Designing a minibinder for the exposed strand of ureidoglycolate lyase

An exposed strand poses a double chemical problem: its backbone needs precisely aligned hydrogen-bond partners, while its side chains need surfaces that suit their shape and charge. The N-terminal strand of ureidoglycolate lyase from Pseudomonadota mixes hydrophobic and polar side chains, with arginines and proline-bearing loops nearby.

The target sequence is: MNQRIALLIEPLEPSRFAPFGDVIEAAQARTVFSINTGTAQRFHDLAHIDTAQHGGRTVLSIFRAQPRRFPFAIDVIERHPLGSQAFYPLSGQPYLVIVSESPTHVPRAFAARADQGVNFHPGTWHHALIALNIECDFLVIDRDGGDENCDEARLSEAFVLLSPDAPAHSGSPR

The starting binder, 76 residues long, is: MKKKKIEPNFPFKDKKFKGRGGYLKITQSEEELDKLAKDPEFIKILAEIEEAANKEEVDKEELERLIKKLYEVINR

Predicted structure:
Amino acid sequence: MNQRIALLIEPLEPSRFAPFGDVIEAAQARTVFSINTGTAQRFHDLAHIDTAQHGGRTVLSIFRAQPRRFPFAIDVIERHPLGSQAFYPLSGQPYLVIVSESPTHVPRAFAARADQGVNFHPGTWHHALIALNIECDFLVIDRDGGDENCDEARLSEAFVLLSPDAPAHSGSPR
Amino acid sequence: MKKKKIEPNFPFKDKKFKGRGGYLKITQSEEELDKLAKDPEFIKILAEIEEAANKEEVDKEELERLIKKLYEVINR
Repeated sequence: MNQRIALLIEPLEPSRFAPFGDVIEAAQARTVFSINTGTAQRFHDLAHIDTAQHGGRTVLSIFRAQPRRFPFAIDVIERHPLGSQAFYPLSGQPYLVIVSESPTHVPRAFAARADQGVNFHPGTWHHALIALNIECDFLVIDRDGGDENCDEARLSEAFVLLSPDAPAHSGSPR
Repeated sequence: MKKKKIEPNFPFKDKKFKGRGGYLKITQSEEELDKLAKDPEFIKILAEIEEAANKEEVDKEELERLIKKLYEVINR
């Protein structure tokens, strides 16, 4: 059988992404403080970081992704059951976030703007972030506990992203 | 020549996935998909389908029209 399932890309929005994690975006903050005598604003509490379980510690890293070519086959996903994993883009570029409820569900693909990060809940199934145009760096906040914290699974169907290099709702320059 | 079939699946009936974009079942080969992904008309129609499928209130007639247009591009 040569049937493939092409995922339609969704805009990254908190209500759509809520089953999988947090969207890290200043405009979505529930609480904003004026601080430092009015010279700064704090967009408070954008994500629930959970890295301390089972003796874990929080670590900061840089994830450097190469741009991917389309059509892009999605075949292996992973999860980190012992901690959350946050990514914030550093390269001013849009990117794709791919998540699933399980290895046997149809994954969902989200187009993230350059001002949106994500924080996966502990155990959220996801694919590595997909850079679209150029090499992209991401700030990563996740768990180091010295123990096994990565499950991998092969998806049950042949999934593909057909979309070119633009967010679904506006982002492509050309 | 065999006609290719596209079978859309839009989960707008499922309250659990309200606002979810959906997916398309396709039978094109990897080589055919590579060519389509570079075709400006295909890219445009796919983007229109994505936008239409992502609306909170989905217009079924518009989606059916767009799917028909996509089918025509694929089978031309």

All structures and outcomes here come from computation, not experiment. Every mutation is in the binder, and each variant is built on and compared with the current lead, initially the starting design.

1. Binder Gln28, on the second strand, hydrogen-bonds through its backbone to target Arg4. How is predicted binding affected by Q28T? Positively, and this variant becomes the current lead. Thr28 pairs backbone to backbone with target Asn2, and binder Glu30 gains a salt bridge to target Arg4. Threonine favors extended conformations, which may help lengthen the strand pairing.

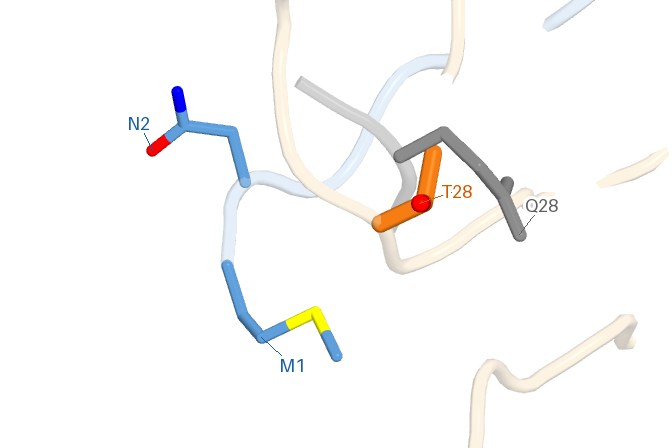
Q28T is shown with the old side chain in gray, the new one in orange, and target Met1 and Asn2 in blue. Here and below, any dashes link polar atoms that lie close in one sampled model; the text goes by what most predictions agree on, which may be fewer bonds.

2. Binder loop residue Arg20 grazes target Glu10, Arg16 and Arg108. With R20E, would the modelled complex be more or less stable? About equally stable, so the lead stays. Glu20 only brushes target Arg108, and contacts shift elsewhere. Charge reversal probably achieves little because no salt bridge forms here.

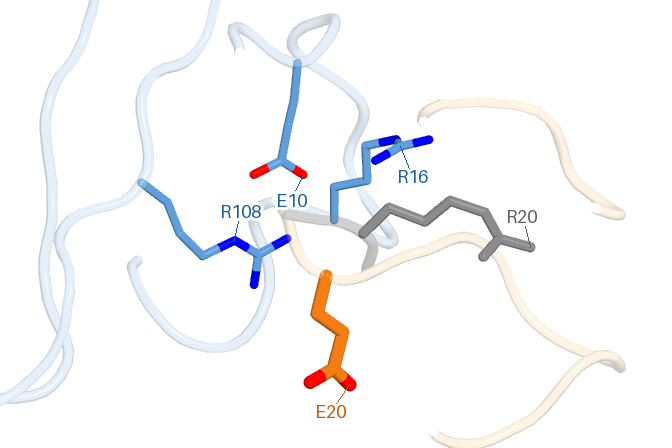
R20E is shown with target Glu10, Arg16 and Arg108.

3. Binder Phe10 and Leu24 rest against target Leu8, and Leu24 also pairs with target Ala6. In the binder's first helix, Glu30 forms the salt bridge and Leu33 touches target Arg4 and Leu162. Would F10L, L24A, E30I and L33W make a stronger or weaker binder? Far weaker, by prediction, and no reliable bound arrangement emerges. Thinning the hydrophobic cover while removing the salt bridge may be responsible, though the effects cannot be separated.

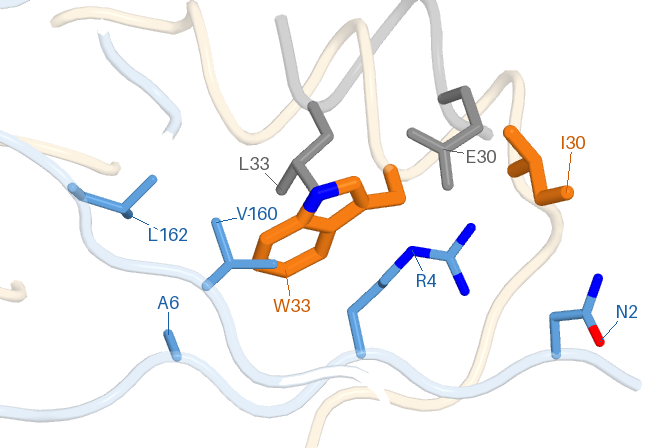
L33W and E30I are shown with target Asn2, Arg4, Ala6, Val160 and Leu162.

4. Binder Arg20 skims target Glu10, Arg16 and Arg108, and binder Thr28 pairs with target Asn2. The binder's Lys55 and Tyr71 have no lasting target contact. Is the R20F, T28Y, K55A and Y71A variant worth pursuing? No, it is predicted to bind much worse. The contacts remain essentially the same and do not explain the drop.

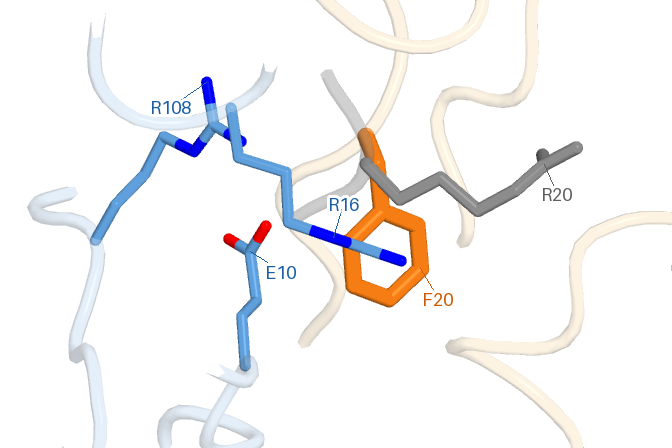
R20F is shown with target Glu10, Arg16 and Arg108.

5. Binder Tyr23 lies against target Ile5, Leu7 and Val106, while binder Lys16 has no steady partner. On the binder's second helix, Glu50 and Asn54 hydrogen-bond to the backbone of target Ile9, and Asn54 also to target Arg16. How does a variant with K16H, Y23I, E50F and N54D bind compared with the current lead? Far more weakly, in the model. Ile23 reaches only target Ile5, and Phe50 only target Leu8. Asp54 gains a salt bridge to target Arg16 but sits near the like charge of target Glu10. Reduced packing and lost hydrogen bonds plausibly outweigh the new ion pair.

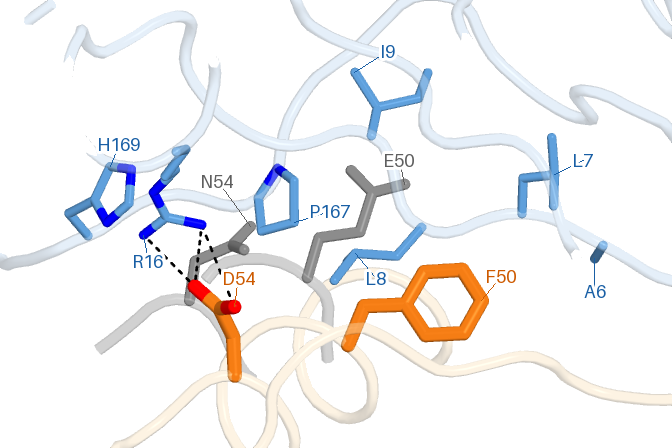
N54D and E50F are shown with target residues including Leu8, Ile9 and Arg16.

6. Binder Glu50 touches target Leu8 and Ile9, binder Gly21 and Asp34 graze target Glu10 and Pro71 respectively, and binder Phe17 makes no steady contact. If we make F17Y, G21A, D34E and E50Q, do we lose affinity? No, predicted affinity rises, and all four mutations enter the current lead. Ala21 settles against target Glu10. Gln50 keeps its bond to target Ile9, adds one to the backbone of target Asp165 and meets target Pro167. An amide can donate hydrogen bonds where a carboxylate cannot, which may explain the gain, although no mutation is tested alone.

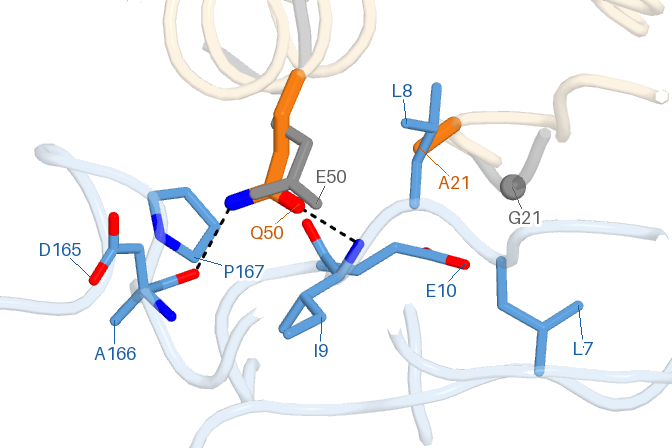
E50Q and G21A are shown with target residues including Ile9, Glu10, Asp165 and Pro167.

7. Binder Ala37, in the first helix, sits against target Pro71. How is predicted binding affected by A37E? Very negatively. Glu37 adds contact with target Leu162 and a hydrogen bond to the backbone of target Ser163, but binder Lys2, Phe10 and Gly19 lose their holds on target Met1, Leu8 and Arg16. Fitting a longer, charged side chain into this nonpolar spot may displace the binder.

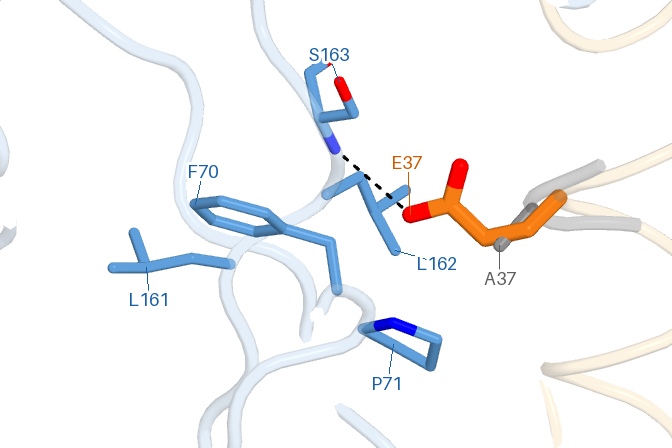
A37E is shown with target Phe70, Pro71, Leu161, Leu162 and Ser163.

8. Binder Ile26 pairs with the backbone of target Arg4. Binder Glu7 and Ala53 lightly touch target Gln3 and Leu8 respectively, and binder Tyr17 has no regular partner. With E7D, Y17H, I26R and A53K, would the complex be more or less stable? Much less stable, by prediction, with no dependable placement of the binder. Arg26 might repel target Arg4 and Lys53 might crowd target Leu8, but neither idea is tested separately.

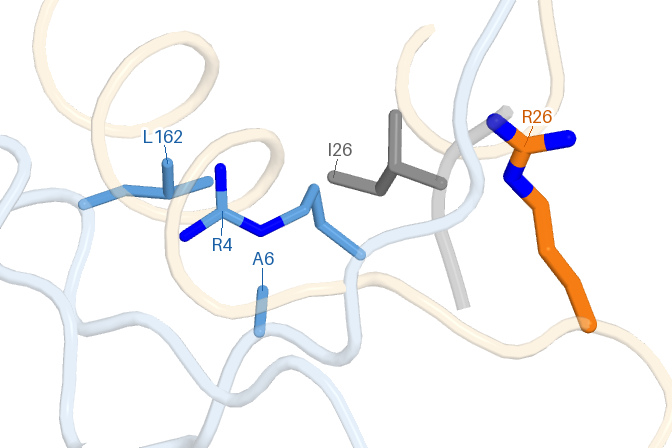
I26R is laid onto the earlier design's pose, with target Arg4, Ala6 and Leu162.

9. Binder Ala21 touches target Glu10, binder Thr28 pairs with target Asn2, and binder Ser29 skims target Met1. Binder Gln50 links target Ile9 and Asp165. Would you call the result of A21G, T28M, S29D and Q50N a stronger or weaker binder? Weaker, as computed. Met28 preserves the pairing, but Gly21 hardly reaches target Glu10, and Asn50 holds only target Ile9. Binder Lys25 also leaves target Gln3 and Ile5. The shorter amide's limited reach may contribute to the decline.

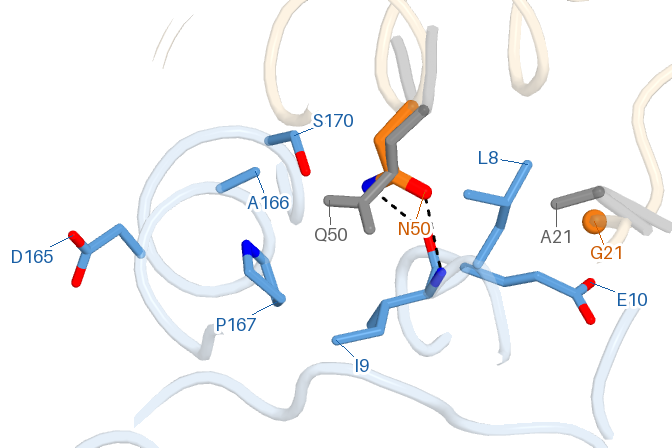
Q50N and A21G are shown with target residues including Leu8, Ile9, Glu10 and Asp165.

10. Binder Thr27, on the pairing strand, just brushes target Met1, Asn2 and Gln3. Is T27D worth pursuing? Not for binding, which is predicted to be about unchanged, so Thr27 stays. Asp27 leans on target Met1, and binder Leu33 reaches target Val160. These contacts apparently add little.

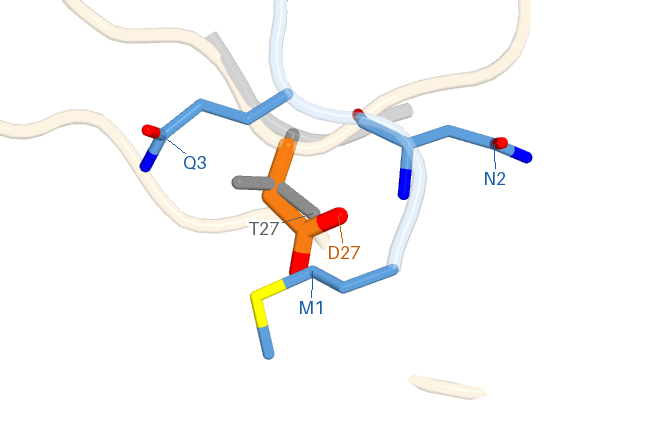
T27D is shown with target Met1, Asn2 and Gln3.

11. Binder Lys2 touches target Met1, binder Leu33 meets target Arg4 and Leu162, and binder Glu34 grazes target Pro71. Binder Gln50 bonds to target Ile9 and Asp165. How does a variant with K2Y, L33M, E34N and Q50H compare with the current lead? It is expected to bind far more weakly. Most contacts survive, but His50 lacks the bond to target Asp165. Its ring may position a donor poorly, though the other mutations could share the blame.

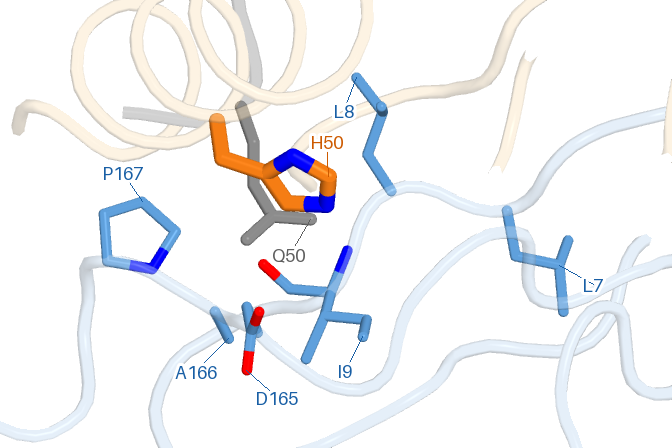
Q50H is shown with target residues including Leu8, Ile9, Asp165 and Pro167.

12. Binder Leu33 and Ala37 together cover target Arg4, Leu162 and Pro71. Binder Glu51 hydrogen-bonds to target Ala168, and binder Asn54 to target Ile9 and Arg16. If we make L33W, A37F, E51F and N54Y, do we lose affinity? Yes, predicted affinity falls. The rings find new packing, and Trp33 bonds to target Asn2, but the hydrogen bonds from binder positions 51, 54 and 19 disappear. Added bulk seems a poor exchange for these polar links.

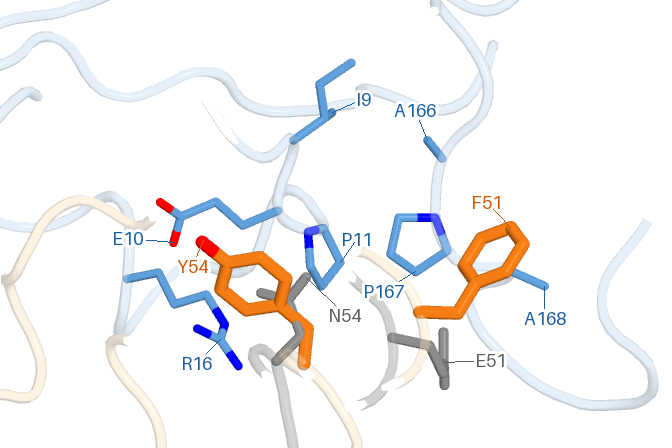
N54Y and E51F are shown with target residues including Ile9, Arg16, Pro167 and Ala168.

13. Binder Ile43, in the second helix, rests on target Ser163. How is predicted binding affected by I43L? It isn't, really, and the lead stands. Leu43 touches that serine only faintly. Binder Glu51 gains contact with target Pro167, while binder Phe10 and Asn54 slip off target Leu8 and Pro11. These small shifts may roughly cancel.

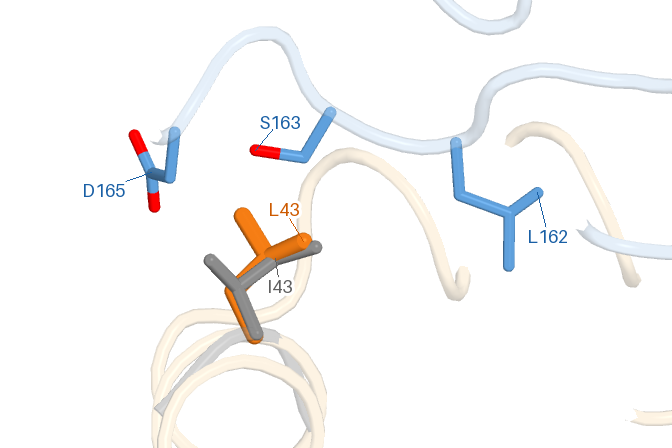
I43L is shown with target Leu162, Ser163 and Asp165.

14. Binder loop residue Gly19 hydrogen-bonds through its backbone to target Arg16. If G19S went in, would the modelled complex be more or less stable? About equally stable, so Gly19 remains. Ser19 keeps that bond and adds another through its hydroxyl, perhaps merely replacing a bond to water.

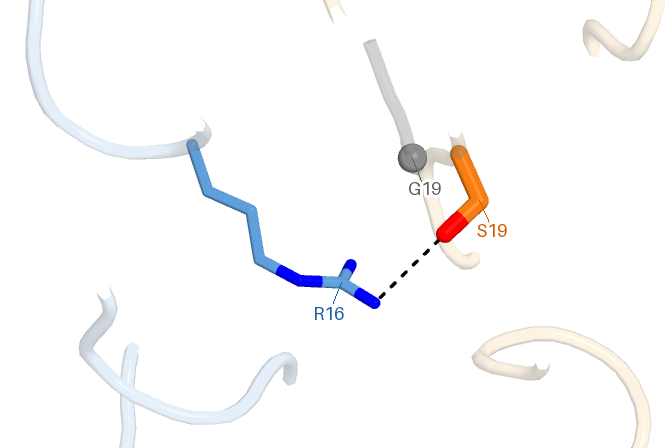
G19S is shown with target Arg16.

15. Binder Leu24 pairs with target Ala6 and covers target Leu8. Binder Met1, Glu7 and Glu34 only skim target Met1, Gln3 and Pro71. Would M1L, E7K, L24S and E34D give a stronger or weaker binder? Far weaker, by prediction, and no convincing complex forms. As with L24A, a hydrophobic side chain is lost from the pairing strand. That is a likely cause, though other mutations accompany it both times.

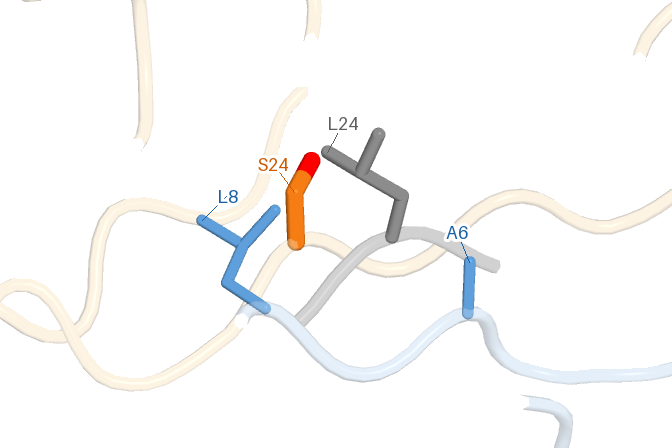
L24S is shown with target Ala6 and Leu8.

16. Binder Ala53, in the second helix, makes glancing contact with target Leu8. Is A53Q worth pursuing? No, it is predicted to bind much worse. Gln53 still only grazes that leucine. Binder Thr27 and Ile49 gain contacts, but binder Lys2, Phe10 and Gly19 lose theirs, as with A37E. The larger side chain may shift how the binder sits.

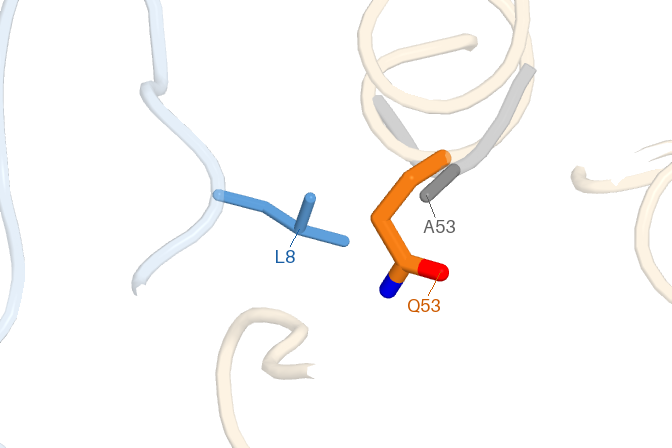
A53Q is shown with target Leu8.

The best design overall is variant 6, which carries F17Y, G21A, Q28T, D34E and E50Q. It is predicted to bind far better than the starting design, and its interface is modelled with confidence.

Its sequence is: MKKKKIEPNFPFKDKKYKGRAGYLKITTSEEELEKLAKDPEFIKILAEIQEAANKEEVDKEELERLIKKLYEVINR

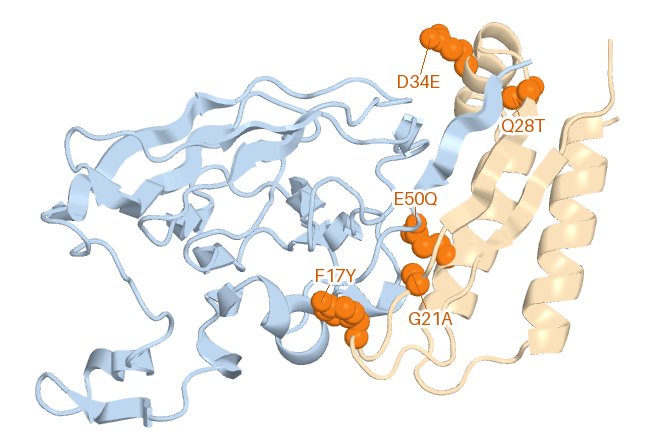
The final complex is shown with the target in pale blue, the binder in pale orange and the side chains that differ from the start as orange spheres.

The predictions favor a binder that extends the target's sheet, with the backbones of binder Gly22, Leu24, Ile26 and Thr28 pairing with target Leu8, Ala6, Arg4 and Asn2. Threonine at position 28 is the only gain traced to a single mutation, and it comes with a salt bridge from binder Glu30 to target Arg4. Hydrophobic side chains flank the pairing: binder Tyr23 on target Ile5 and Val106, binder Leu24 on target Leu8, and binder Leu33, Phe42 and Leu46 on target Leu162.

On the binder's second helix, the predictions favor amides, although the evidence comes from combined mutations. Binder Gln50 spans the backbones of target Ile9 and Asp165, and binder Asn54 links target Ile9 and Arg16. Small alanines suit binder positions 37 and 53, where glutamate and glutamine respectively are very costly in the models, while positions 19, 20, 27 and 43 tolerate the single mutations tried. The predictions argue against combinations that shrink binder Tyr23 or Leu24, put a positive charge at position 26, or trade the helix's hydrogen bonds for aromatic bulk.